# Side-chain replacements in a minibinder against a Mucilaginibacter lipoprotein

The target is a lipoprotein from Mucilaginibacter, or possibly one domain of it.

Target sequence: MKTTLKPNTLFTALLVALSFAVASCKKDKNAKEAEGIIMNTGTPAADGCGWLIQMNNVMYSPDNLPASFMQDSMQVKVTYNTLTTRFSCGMIAGNGFPQIHLTNIRKK

Starting binder sequence: QRALREILRQASNEQEQYSRLVIYSHERGLSERARRIVLRIFRRLRREGRSEEEILDILEEVVEILAQ

All structures and binding outcomes described here are computational predictions, and none has been measured.

(1) The first variant makes three replacements in helix 2 of the starting binder, the initial reference: Ser19→His, Val22→Ala and Ile23→Val. All three original residues touch target Met59, while Val22 also meets target Met39, and Ile23 target Gln54 and Asn57. The set is predicted to destabilize the complex greatly. His19 adds target Val58, but Ala22 only grazes the methionines and Val23 keeps just target Gln54. The binder shifts and loses packing on target Ile92, possibly because the reshaped helix face sits differently.

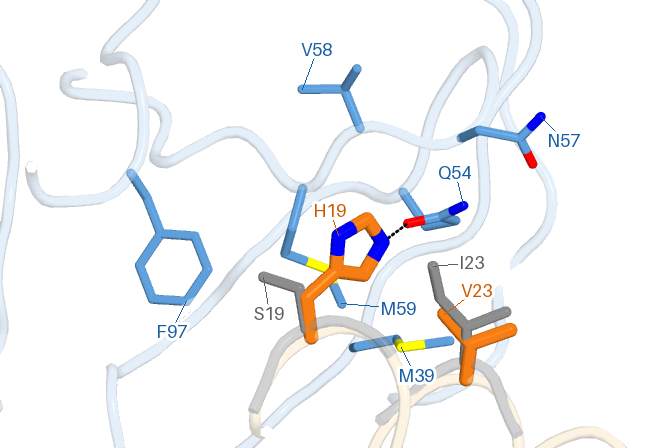
Ile23→Val and Ser19→His near target Gln54, Asn57 and Met59, with old side chains in gray, new ones in orange and target residues in blue. The close-ups each come from a single predicted structure, whose polar contacts are dashed; only those that persist from model to model count as bonds in the text.

(2) His26→Met replaces a helix 2 ring that lies against the target strand residues Ile37 and Met39. A much weaker binder is expected. Methionine keeps both partners, while elsewhere binder Glu14 leaves target Ile92, binder Ser19 leaves target Met59, and binder Arg43 gains contacts. The local packing does not explain so large a loss.

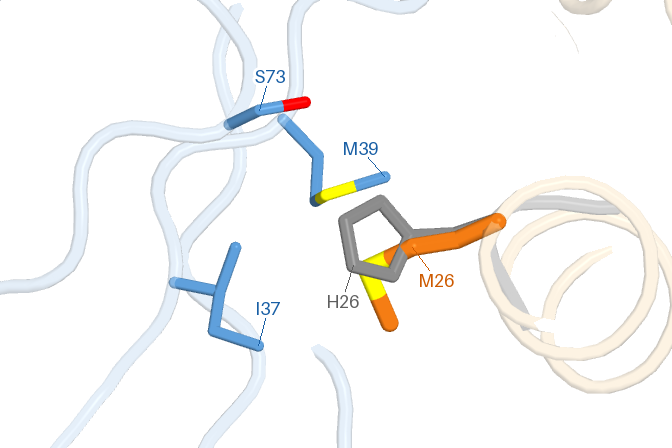
His26→Met beside target Ile37, Met39 and Ser73.

(3) This variant combines Tyr18→Phe, Glu32→Lys and Arg36→Tyr. Tyr18 sits among target Thr41, Cys49, Ile92 and Phe97, hydrogen bonding to the Cys49 backbone. In helix 3, Glu32 hydrogen bonds to target Asn40 beside Asp72, and Arg36 covers target Thr41 and Gly42. Predicted stability is about unchanged. Phe18 stays in the pocket, Lys32 touches only target Asp72, and Tyr36 takes over the bond to target Asn40, so gains and losses may cancel.

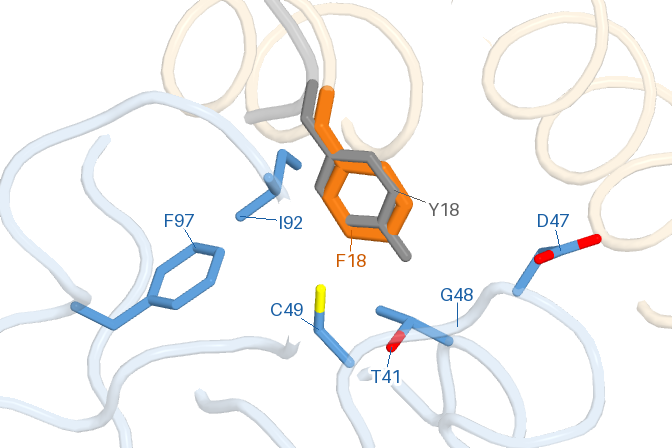
Tyr18→Phe among target Thr41, Cys49, Ile92 and Phe97.

(4) Gln15→Phe alters a helix 2 residue that contacts target Ile92, Gly96 and Phe97 and hydrogen bonds to the target backbone at Ala93 and Gly96. The variant is expected to bind about as well as the reference. The main-chain bond to Ala93 survives and the ring spreads over target Met91, Gly94, Gly96 and Phe97, perhaps offsetting the lost Gly96 bond and Ile92 packing.

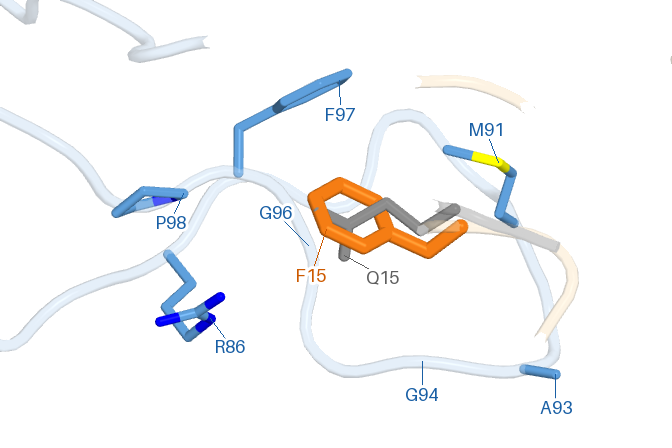
Gln15→Phe with target Met91, Gly94, Gly96 and Phe97.

(5) Glu32→Val removes a carboxylate that hydrogen bonds to target Asn40 but lies near the like charge of target Asp72. The replacement is predicted to destabilize the complex. Valine touches both residues without a hydrogen bond, and binder Tyr18 and Gln15 lose bonds to the target backbone. Leaving the Asn40 side chain unpaired may cost more than relieving the repulsion gains.

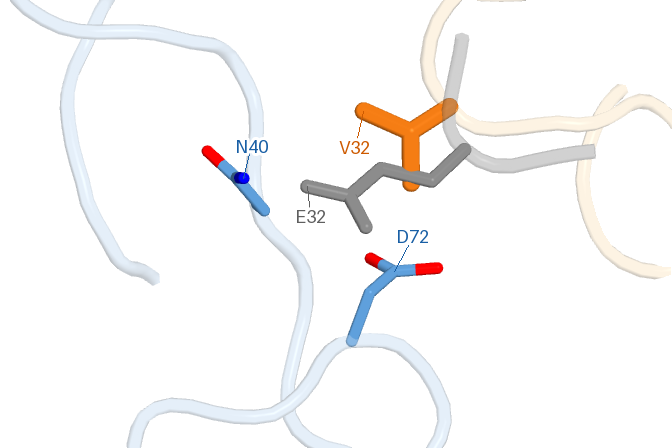
Glu32→Val next to target Asn40 and Asp72.

(6) Glu14→Gln, Arg35→Asn and Arg40→Phe replace residues that hydrogen bond to the target backbone at Ala93, Asn40 and Ala46, respectively. Arg35 also forms a salt bridge with target Asp72. This variant is expected to be a far weaker binder. It cannot be placed reliably on the target, so its contacts are unknown. Removing two arginines that face an acidic surface is a plausible cause.

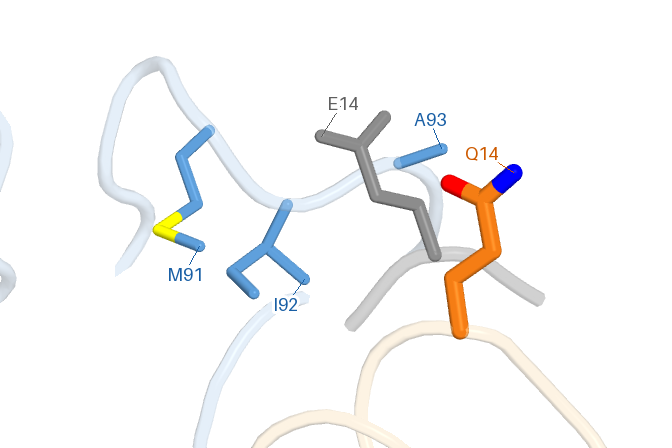
Glu14→Gln with target Met91, Ile92 and Ala93.

(7) Glu14→Ile acts alone near the start of helix 2, where glutamate rests on target Ile92 and Ala93 and bonds to the latter's backbone. Essentially no change in stability is predicted. Isoleucine only brushes the target loop and binder Gln15 loses its hydrogen bonds. Binder Tyr18 and Arg43 now reach target Met91, however, suggesting that this loop can be held in more than one way.

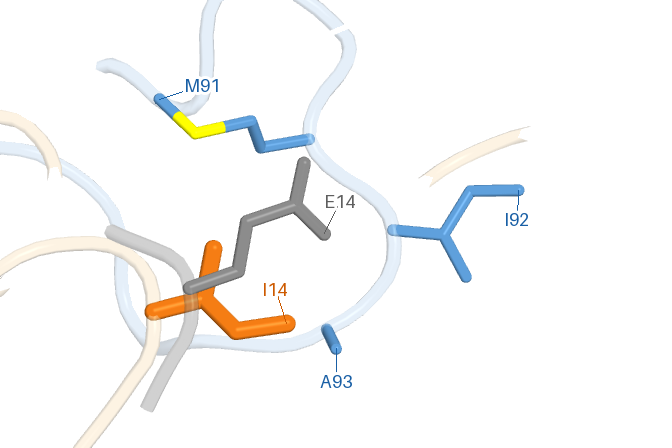
Glu14→Ile with target Met91, Ile92 and Ala93.

(8) Tyr18→Phe, now on its own, removes the hydroxyl that bonds to the backbone of target Cys49 in the pocket lined by Thr41, Ile92 and Phe97. It is predicted to stabilize the complex, and the variant becomes the reference. The ring keeps all its packing partners and adds target Gly48. This largely nonpolar site probably suits a plain ring better, since a buried hydroxyl does not always repay the cost of shedding water.

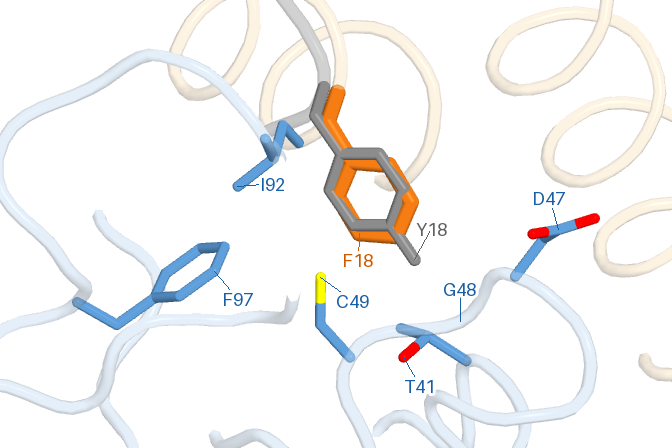
Tyr18→Phe among target Thr41, Gly48, Cys49, Ile92 and Phe97.

(9) Phe18→Glu, Glu32→Gln and Arg47→Asn change the pocket ring, the partner of target Asn40 and a salt bridge to target Asp47. Together they are predicted to destabilize the complex severely. Glu18 retains only target Ile92, Gln32 touches Asn40 without bonding, and binder Asn47 makes no lasting contact. A charge in the nonpolar pocket is a likely contributor, though its effect is not isolated.

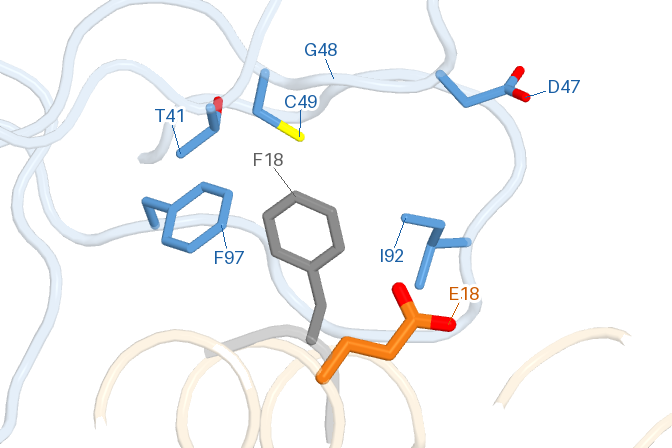
Phe18→Glu with target Thr41, Cys49, Ile92 and Phe97.

(10) Arg36→Asp reverses the charge of the helix 3 residue lying across target Thr41 and Gly42. The expected result is a weaker binder. Aspartate has no persistent partner, and binder Arg40 loses a salt bridge to target Asp47. The new side chain is probably too short to cover the loop, and its charge may suit this acidic region poorly.

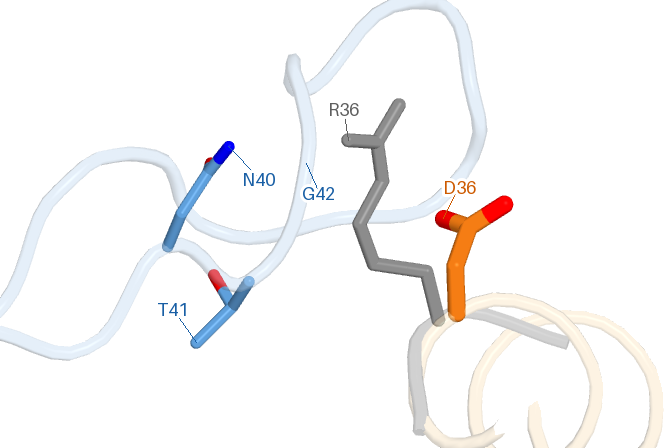
Arg36→Asp near target Asn40, Thr41 and Gly42.

(11) Phe18→His is combined with Leu39→Met and Arg47→Lys. In the reference, Phe18 fills the pocket, Leu39 leans on target Thr41, and Arg47 pairs with target Asp47. The variant is expected to be a much weaker binder. His18 holds only target Ile92 and Phe97, and neither new helix 3 residue keeps a stable contact. The smaller, more polar ring may fill the pocket poorly, although all three replacements could contribute.

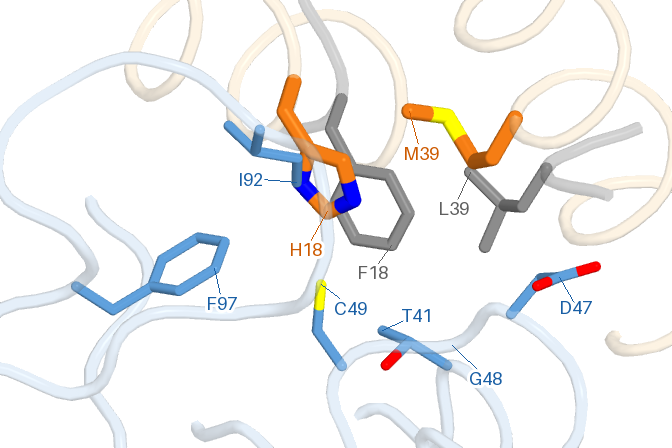
Phe18→His and Leu39→Met with target Thr41, Cys49, Ile92 and Phe97.

(12) Asn13→Val changes a binder loop residue that only skims target Ala93 and Gly94. The complex is predicted to be about as stable as before. Valine makes the same glancing contact, which suggests that side-chain polarity matters little at this edge of the interface.

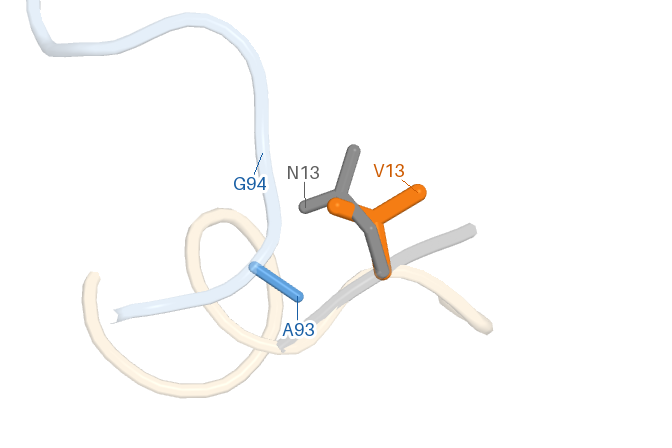
Asn13→Val beside target Ala93 and Gly94.

(13) Val22→Ala, Glu32→Val and Arg36→Gln come together. In the reference, Val22 contacts target Met39 and Thr41, Glu32 bonds to target Asn40 near Asp72, and Arg36 covers target Thr41 and Gly42. A stronger binder is expected, and all three replacements pass into the new reference. Gln36 keeps the arginine's packing and hydrogen bonds to both the side chain and backbone of target Asn40. Val32 rests on target Asp72, and Ala22 makes little contact. Glutamine may free position 32 from pairing with Asn40, but no replacement can be credited individually.

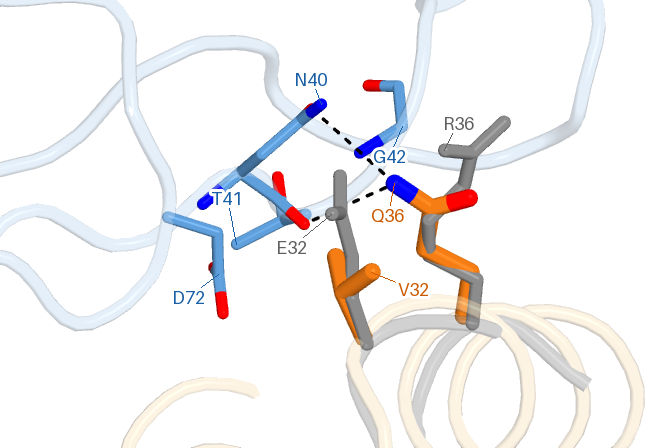
Arg36→Gln and Glu32→Val with target Asn40, Thr41, Gly42 and Asp72.

(14) The next variant carries Gln15→His, Ala22→Met and Arg44→Ala. Gln15 holds the target loop from Ile92 to Phe97, Ala22 grazes target Met39 and Met59, and Arg44 forms a salt bridge with target Asp47. A large destabilization of the complex is predicted. His15 keeps target Gly96 and Phe97 but loses Ile92 and the Ala93 bond, Met22 adds no firm packing, and the salt bridge disappears. Loosening two target loops at once may account for the result.

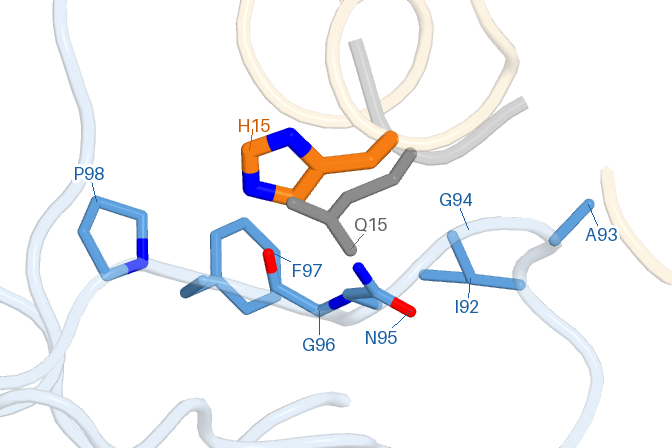
Gln15→His with target Ile92, Ala93, Gly96 and Phe97.

(15) Ile23→Val accompanies Arg40→Lys and Arg44→Glu. Ile23 spans target Gln54, Asn57 and Met59, Arg40 lies on target Ala46 and Asp47, and Arg44 pairs with that aspartate. The variant is expected to be a weaker binder. Val23 again reaches only target Gln54. Lys40 forms a salt bridge with target Asp47, but Glu44 brings a like charge close to it, and repulsion and reduced packing probably outweigh the new pairing.

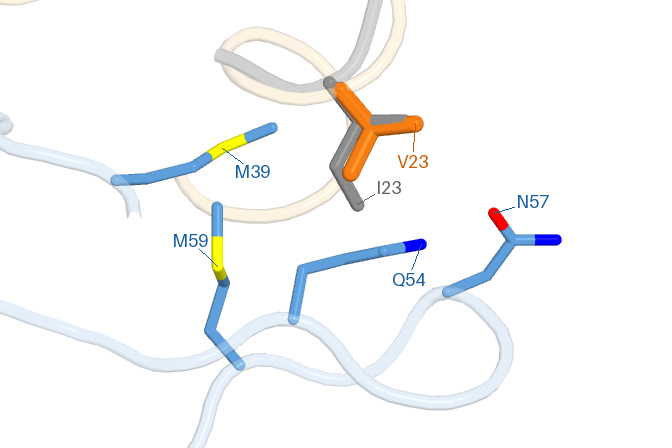
Ile23→Val near target Gln54, Asn57 and Met59.

(16) Val32→Glu restores the starting residue where valine touches target Asp72. Predicted binding stays about level with the reference, which keeps valine. Glu32 regains its bond to target Asn40 and its closeness to the Asp72 charge, while binder Gln36 loses its bond to the Asn40 side chain. The two binder residues appear to be alternative partners, so valine is unlikely to explain the gain in variant 13 by itself.

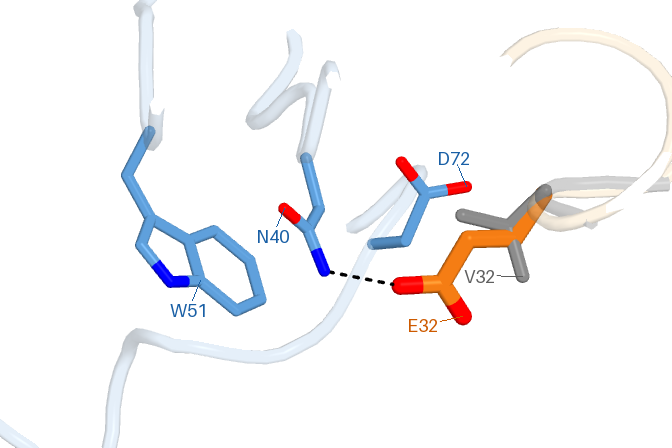
Val32→Glu with target Asn40, Trp51 and Asp72.

(17) His26→Met is repeated in the current reference, where histidine contacts target Ile37 and Met39 and also hydrogen bonds to target Ser73. This time the binder is expected to be about equally strong. Methionine packs against all three, and binder Glu14, Phe18 and Arg43 gain target Met91 as Glu14 loses its bonds to target Ala93. The contrast with variant 2 points to a dependence on the surrounding sequence that the contacts do not clearly explain.

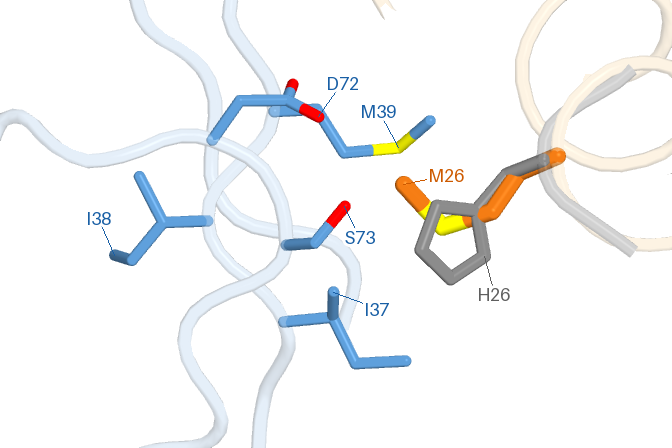
His26→Met with target Ile37, Met39, Asp72 and Ser73.

(18) Phe18→Leu, Leu39→Asp and Arg47→Asn replace the pocket ring, a contact with target Thr41 and a salt bridge to target Asp47. The combination is predicted to destabilize the complex sharply. Leu18 finds no lasting contact, Asp39 only brushes target Asp47, and Asn47 skims target Met91. Hydrophobicity alone may be insufficient at position 18, although the added acid and lost salt bridge confound that reading.

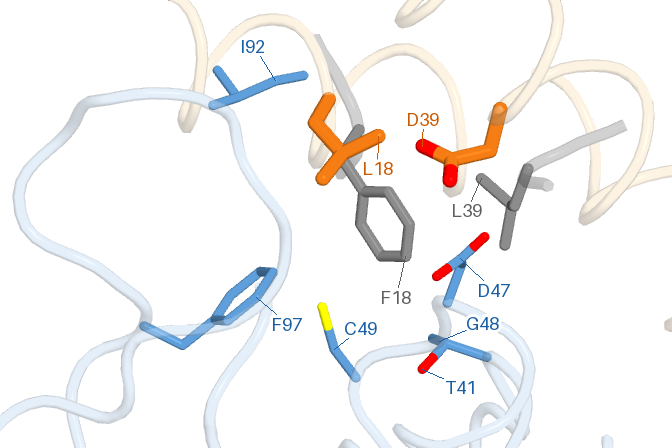
Phe18→Leu and Leu39→Asp with target Thr41, Asp47, Ile92 and Phe97.

(19) Val32→Ala, Arg35→Glu and Arg44→Val all fall in helix 3, where Val32 touches target Asp72 and the arginines form salt bridges with target Asp72 and Asp47, respectively. A far weaker binder is expected. No dependable bound arrangement emerges, so the cause is uncertain. Losing both salt bridges and placing an acid opposite Asp72 is a reasonable explanation.

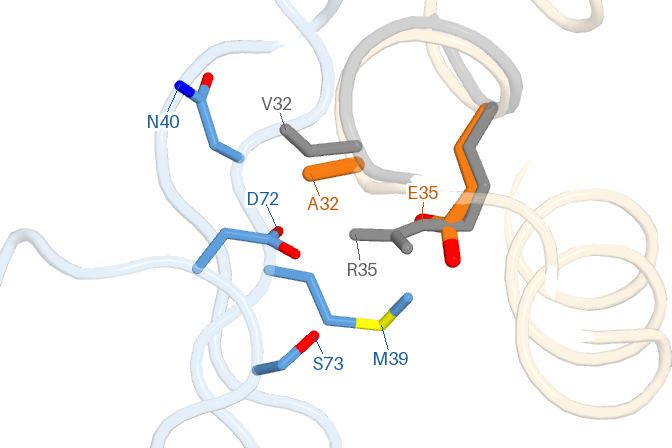
Arg35→Glu and Val32→Ala near target Asn40 and Asp72, with the variant overlaid on the reference pose.

The best design overall is variant 13, which carries Tyr18→Phe, Val22→Ala, Glu32→Val and Arg36→Gln. Its interface is modelled with confidence, and it is expected to be a much stronger binder than the starting design.

Final binder sequence: QRALREILRQASNEQEQFSRLAIYSHERGLSVRARQIVLRIFRRLRREGRSEEEILDILEEVVEILAQ

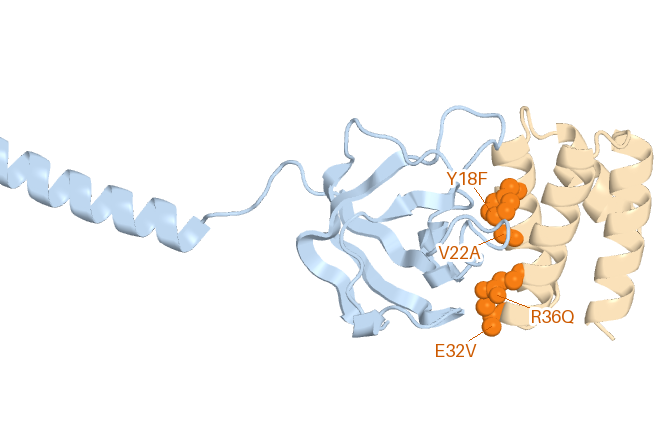
The whole final complex, with the target in pale blue, the binder in pale orange and the side chains that differ from the start as orange spheres.

On binder helix 2, the predictions favor phenylalanine at position 18, set among target Thr41, Gly48, Cys49, Ile92 and Phe97. Isoleucine at 23 covers more of the target than valine does, and alanine suffices at 22 in the final sequence. Histidine is the safer choice at 26, since methionine is tolerated in only one background. Binder positions 13 to 15 meet the target loop around Ala93, and each accepts a hydrophobic replacement without predicted gain.

On helix 3, the predictions favor a hydrogen-bonding partner for target Asn40, supplied by Gln36 or Glu32. With Gln36 present, valine and glutamate serve about equally at 32. They also favor a residue at 36 long enough to cover target Thr41 and Gly42, leucine at 39, and arginines facing the target's acids: Arg35 for Asp72, and Arg40, Arg43, Arg44 and Arg47 around Asp47. They disfavor polar or nonaromatic replacements for Phe18, removal of the salt bridges, and acids at binder positions 35, 36, 39 and 44, although of these only the acid at 36 is tested alone.